The starting design is a 78-residue minibinder with four helices, set against a thioredoxin-like fold domain-containing protein from Bacteroidota. All structures and binding outcomes here are computed estimates, and none has been measured.

Target sequence: MTTMTIKVLLESNCSGCKATLNAIREAAAHAESITITVETIEELDEILKYNVWNLPTVIIDGKTVSVGKRLNVKQAAELINAAKKSI

Starting design: SPRLASLRERFYRENPGARPVIRAAERSVGRMSPADAARLVDLLEERIRVEERDGLRSPASRARAEELEQQIIAMLQQ

The binder's F11, A18, V21, R47, E69, I72 and I73 gather around the target's W53. The loop between helices 1 and 2 pairs its backbone with target L55, while the binder's R19 and R23 form salt bridges with target E11, and its R27 with target D45. Each trial alters the working design, the best so far.

What does P16D do, at a binder loop position where proline has no lasting contact with the target?

Prediction: Binding is expected to be stronger, and P16D enters the working design. The pose shifts, and D16 rests against target G16, shares a backbone hydrogen bond with it and forms a salt bridge with target R70. Binder Y12 gains a hydrogen bond to target E11. The new charge pair and a less constrained backbone probably both help.

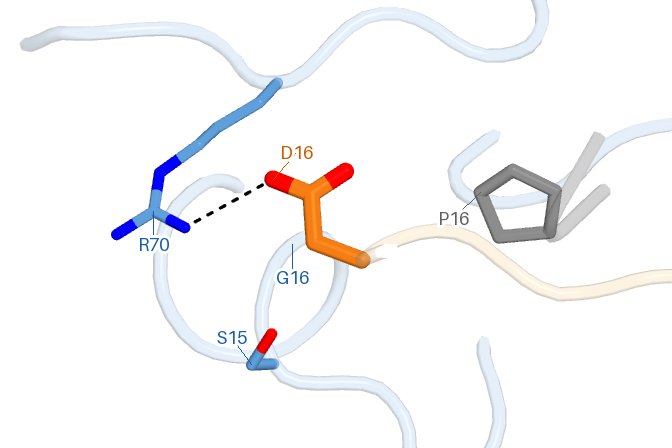
P16D, with the old binder overlaid on the new pose, the old side chain gray, the new one orange and target S15, G16 and R70 blue. Each close-up shows one of several predicted models, with close polar atoms joined by dashes; the text follows the consensus of the predictions, so the two can differ.

The binder's loop residue A18 now lies against target E11, C14 and L55, with a backbone hydrogen bond to L55. What follows from A18F?

Prediction: It scores far below the working design. F18 keeps the backbone bond but leaves C14, and binder Y12 and D16 lose their hydrogen bonds to target E11 and G16. The ring seems too bulky for the loop to sit as before.

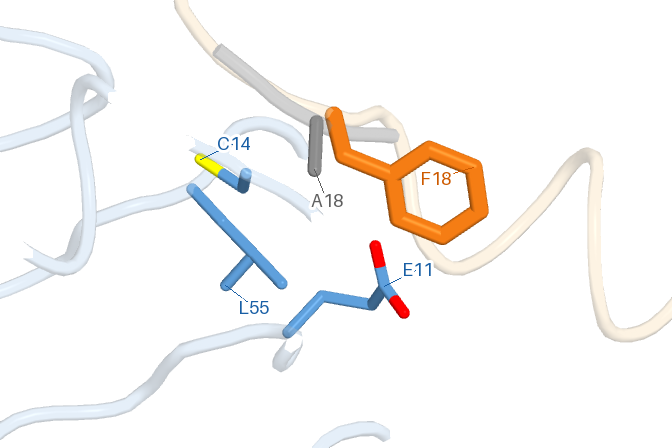
A18F beside target E11, C14 and L55.

How does A18I, at that same loop site, fare together with E69I, where the helix 4 glutamate leans on target W53?

Prediction: Predicted binding is much weaker. The pose moves, and I18 only grazes target L55, although I69 still meets W53. Crowding in the loop is plausible, but this trial cannot separate the two replacements.

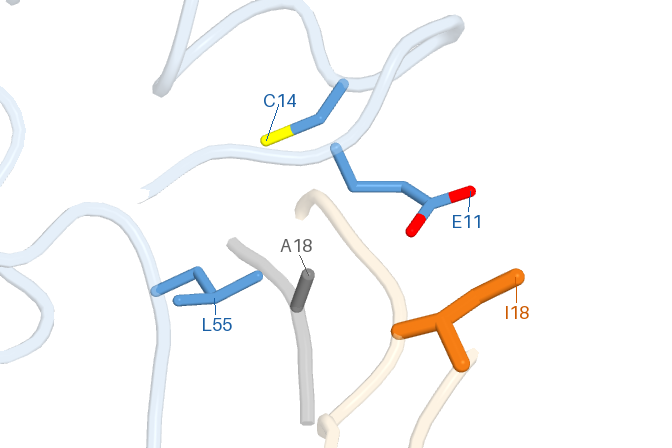
A18I beside target E11, C14 and L55.

What if E69Y alone puts an aromatic ring where the binder's glutamate meets target W53?

Prediction: The design scores about level, and E69 stays. Y69 lies along target N51, V52 and W53 and hydrogen-bonds to the backbone of target L48. Binder I73 loses W53 and binder R23 loses a hydrogen bond to target E42, so gains and losses may cancel.

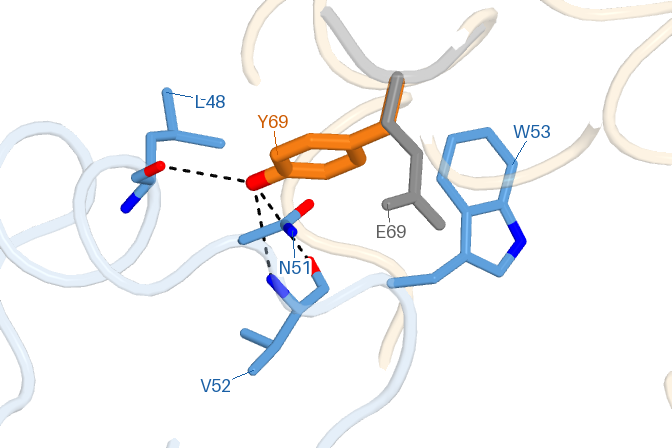
E69Y near target L48, N51, V52 and W53, with the old binder overlaid on the new pose.

The binder's G17 only brushes target C14 and L55. How does the loop respond to G17P?

Prediction: Predicted binding is weaker. P17 touches target G68, but neighbouring D16 loses its hold on both G16 and R70 of the target. Proline probably restricts a backbone shape that glycine allows.

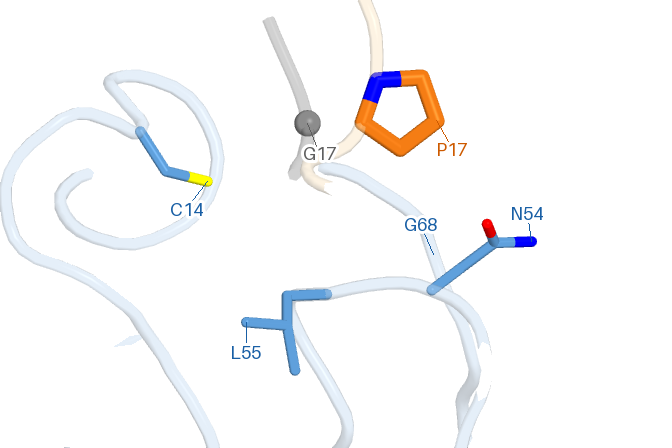
G17P with target C14, N54, L55 and G68.

In helix 3, the binder's R47 now has only slight contact with target W53. What comes of R47I?

Prediction: It scores below the working design. I47 has no consistent target contact, and binder I72 loses W53 too. The long arginine may help organize the side chains around that ring.

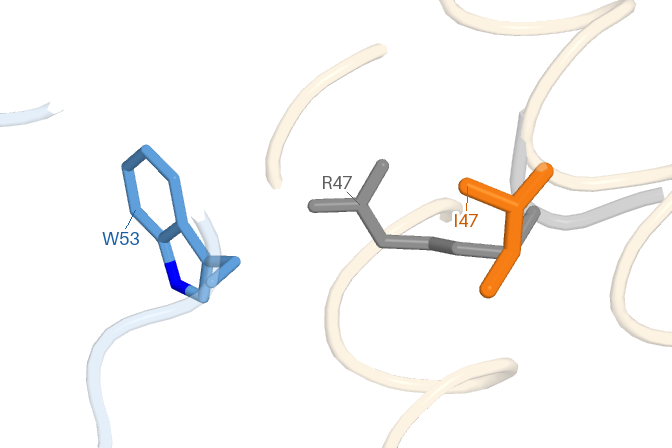
R47I near target W53.

Binder R8, in helix 1, grazes target N13, while R19, in the loop, now touches and hydrogen-bonds to target N54. What happens with R8F and R19L together?

Prediction: Predicted binding is essentially unchanged, and neither is kept. F8 has no lasting contact, and L19 only skims target W53 and N54. Binder Y12 and D16 lose hydrogen bonds, perhaps offset by binder F11 and I22 settling against W53.

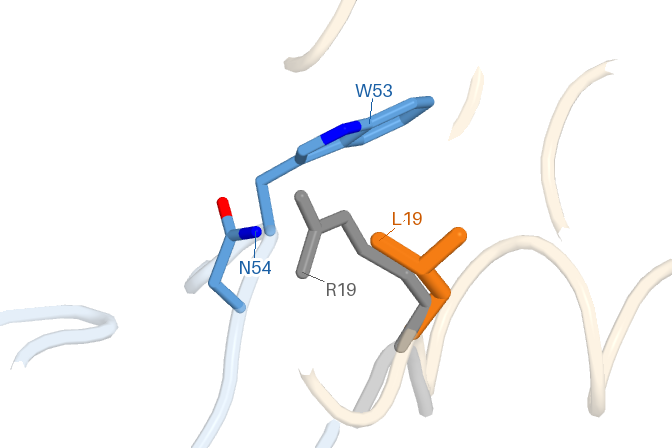
R19L beside target W53 and N54.

What does E69Q do, exchanging the binder's acid against target W53 for an amide?

Prediction: It scores above the working design and is carried forward. Q69 still meets W53, while binder P20 gains target N54 and binder A24 gains target L44 and L48. A neutral group may sit more easily beside the ring. Tyrosine is neutral too and brought no gain, so size or shape probably matters as well.

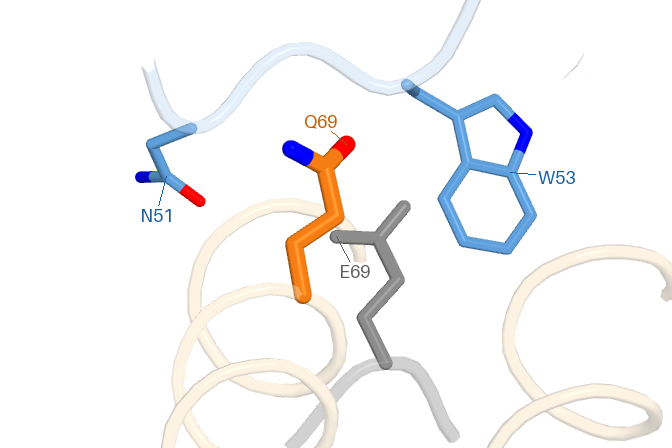
E69Q beside target N51 and W53.

The binder's F11, in helix 1, now just reaches target N54. What is the effect of F11S?

Prediction: Weaker binding is predicted. S11 makes no regular target contact, and binder Y12 and R19 lose their hydrogen bonds to target E11 and N54. Phenylalanine may support the neighbouring loop from within the binder.

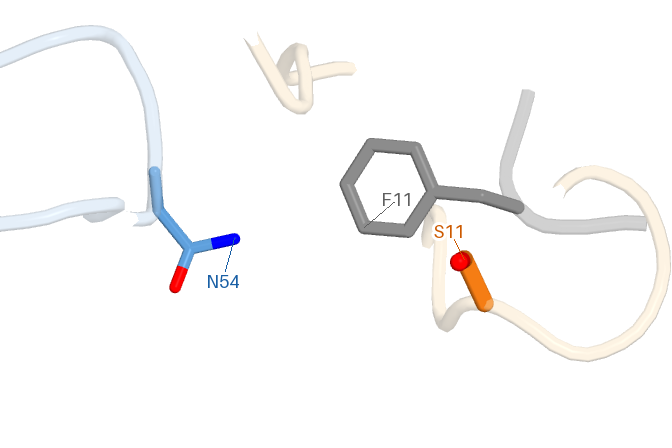
F11S near target N54.

How does A18W fare, where the binder's alanine sits against target E11 and L55 and pairs with the L55 backbone?

Prediction: The design scores far below the working one. W18 merely brushes target W53 and N54, the L55 backbone bond is gone, and binder D16 leaves target G16. As with phenylalanine, there appears to be too little room.

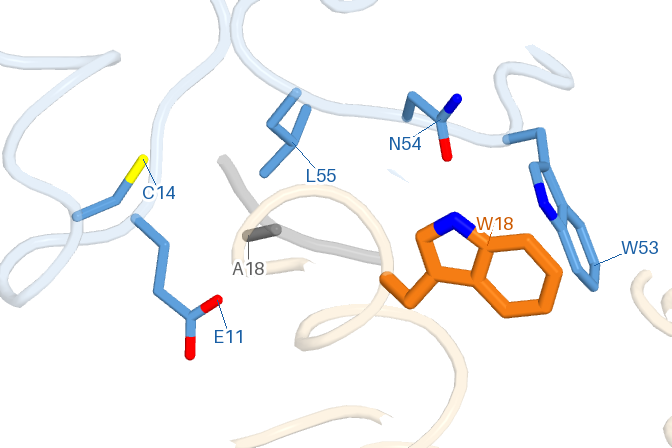
A18W with target E11, C14, W53, N54 and L55.

The binder's E51, in helix 3, lightly touches target W53. What does E51H bring?

Prediction: Predicted binding is much weaker. H51 has no stable target contact, binder Y12 loses its bond to target E11, and D16 sits less closely on target G16. These changes do not readily explain so large a drop.

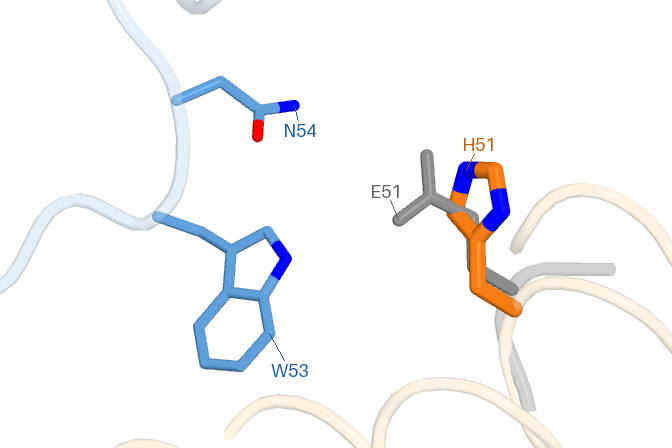
E51H near target W53 and N54.

What about F11W, which enlarges the binder ring that grazes target N54?

Prediction: It scores far below the working design. W11 grazes N54 just as before, and binder A24 loses target L44, which hardly accounts for the result. Since serine also does worse, phenylalanine may be the size that fits the binder's own packing.

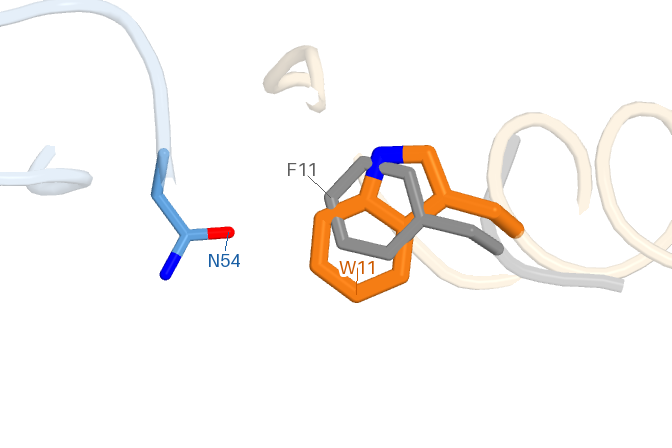
F11W near target N54.

In helix 4, the binder's I73 now rests against target N51. How does I73H compare?

Prediction: Binding is predicted to be weaker. H73 reaches target L48, N51 and V52 and hydrogen-bonds to the V52 backbone, but binder Y12 and D16 lose their bonds to target E11 and G16. The local gain seems to come at the loop's expense.

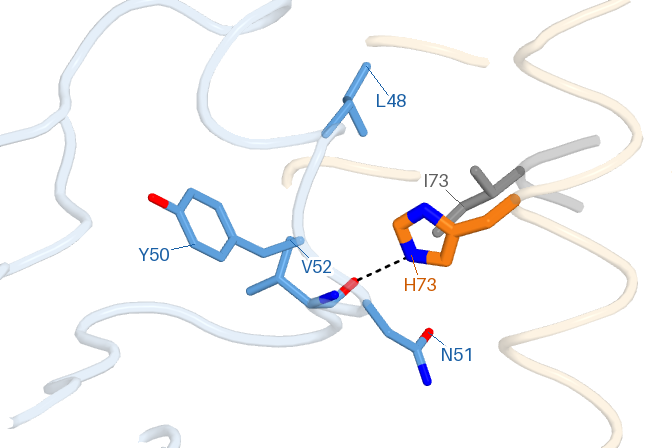
I73H with target L48, Y50, N51 and V52.

Binder Y12, in helix 1, hydrogen-bonds to target E11, and binder R47 now lies against target W53. What do Y12H and R47F do together?

Prediction: The pair scores far below the working design. H12 only brushes target E11 and N13, perhaps too short to make tyrosine's bond. F47 keeps W53, but binder L44 and I72 lose it. Either replacement, or both, could be responsible.

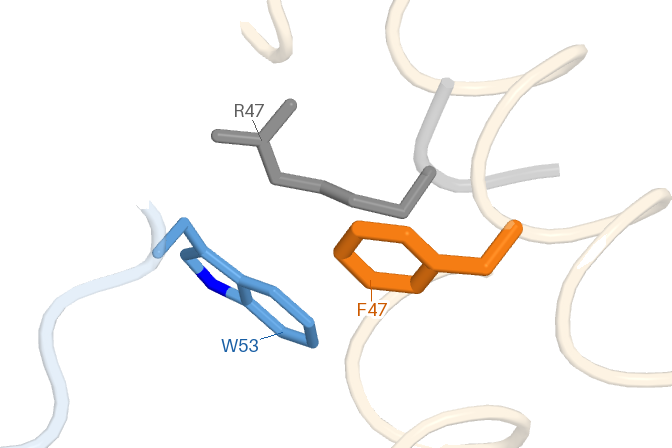
R47F beside target W53.

In helix 2, the binder's R23 lies against target E11 and forms a salt bridge with it. What happens when R23K changes the side chain but keeps the charge?

Prediction: Predicted binding is weaker. K23 keeps the salt bridge but rests on target L44 instead, and binder Y12 loses its bond to E11. Arginine's broad, flat tip may hold that glutamate in place better than lysine's amine.

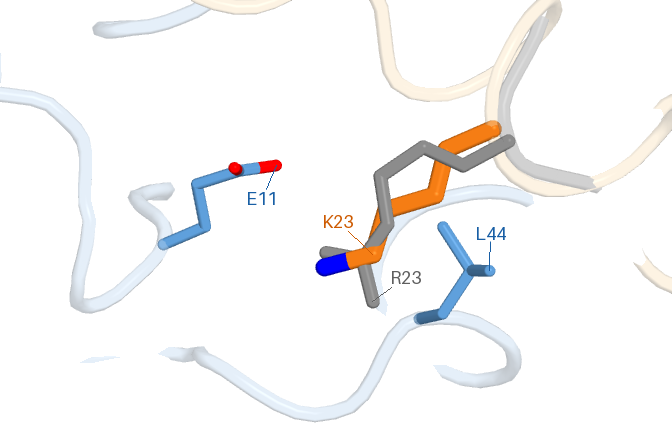
R23K beside target E11 and L44.

The binder's V21, in helix 2, touches target W53, while its M75, in helix 4, has no lasting target contact. What follows from V21H with M75L?

Prediction: The pair scores above the working design, and both are kept. H21 spans target L48 and W53, binder P20 gains W53, and binder E51 hydrogen-bonds to target N54 as R19 gives up its own bond there. L75 stays clear of the target. Histidine's wider reach is a plausible cause, though neither replacement is tested alone.

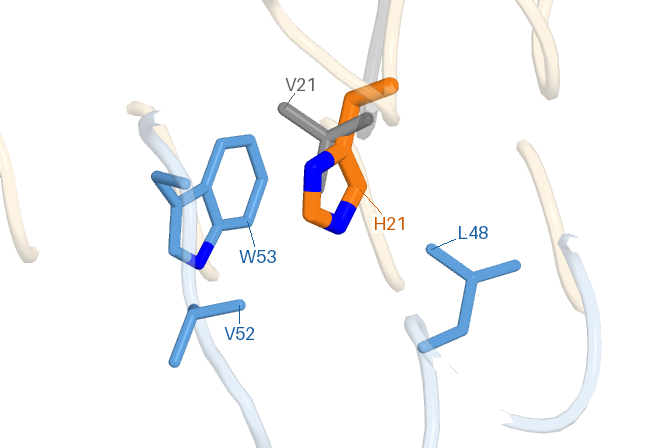
V21H with target L48, V52 and W53.

What does A18I do by itself, with the binder's alanine against target E11, C14 and L55 and bonded to the L55 backbone?

Prediction: Much weaker binding is predicted. I18 retains all those contacts, yet binder D16 parts from target G16 and binder E51 loses its bond to target N54. The larger, branched side chain apparently fits only by displacing other parts of the interface.

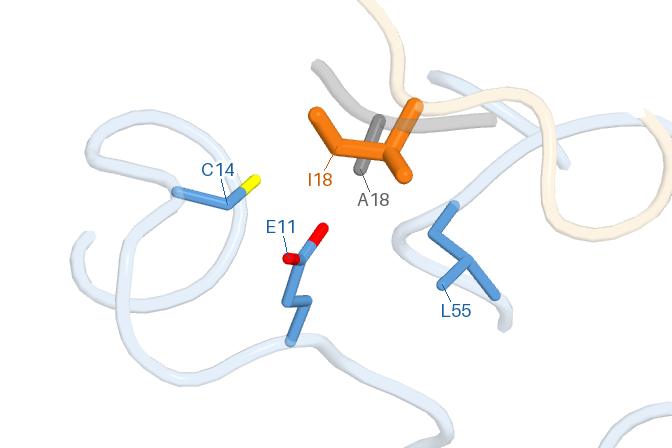
A18I beside target E11, C14 and L55.

The best design overall carries P16D, V21H, E69Q and M75L. It scores far above the starting design, and its interface is predicted with confidence.

Final design: SPRLASLRERFYRENDGARPHIRAAERSVGRMSPADAARLVDLLEERIRVEERDGLRSPASRARAEELQQQIIALLQQ

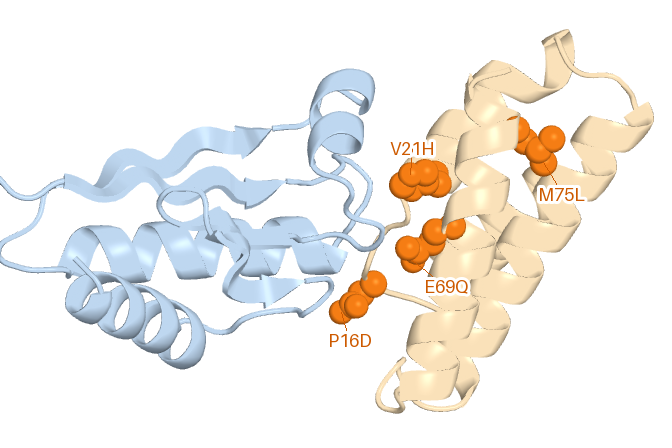
The whole final complex, with the target pale blue, the binder pale orange and side chains that differ from the start as orange spheres.

For this target, the predictions favor a compact binder loop lying close to the target's backbone. Aspartate at 16 pairs with target G16 and R70, glycine at 17 does better than proline, and alanine at 18 fits against target E11, C14 and L55. Every larger residue tried at 18 scores far lower. The target's acids take polar partners, with binder Y12 and R23 at E11 and binder R27 at D45, and arginine is preferred to lysine at 23.

Around target W53, the favored arrangement is the binder's P20, H21, I72 and I73, with a neutral glutamine at 69. The predictions also favor keeping binder F11, R47 and E51, whose direct contacts can look slight. Avoid crowding or stiffening the loop, and be wary of new contacts elsewhere that come at the cost of its hold on the target.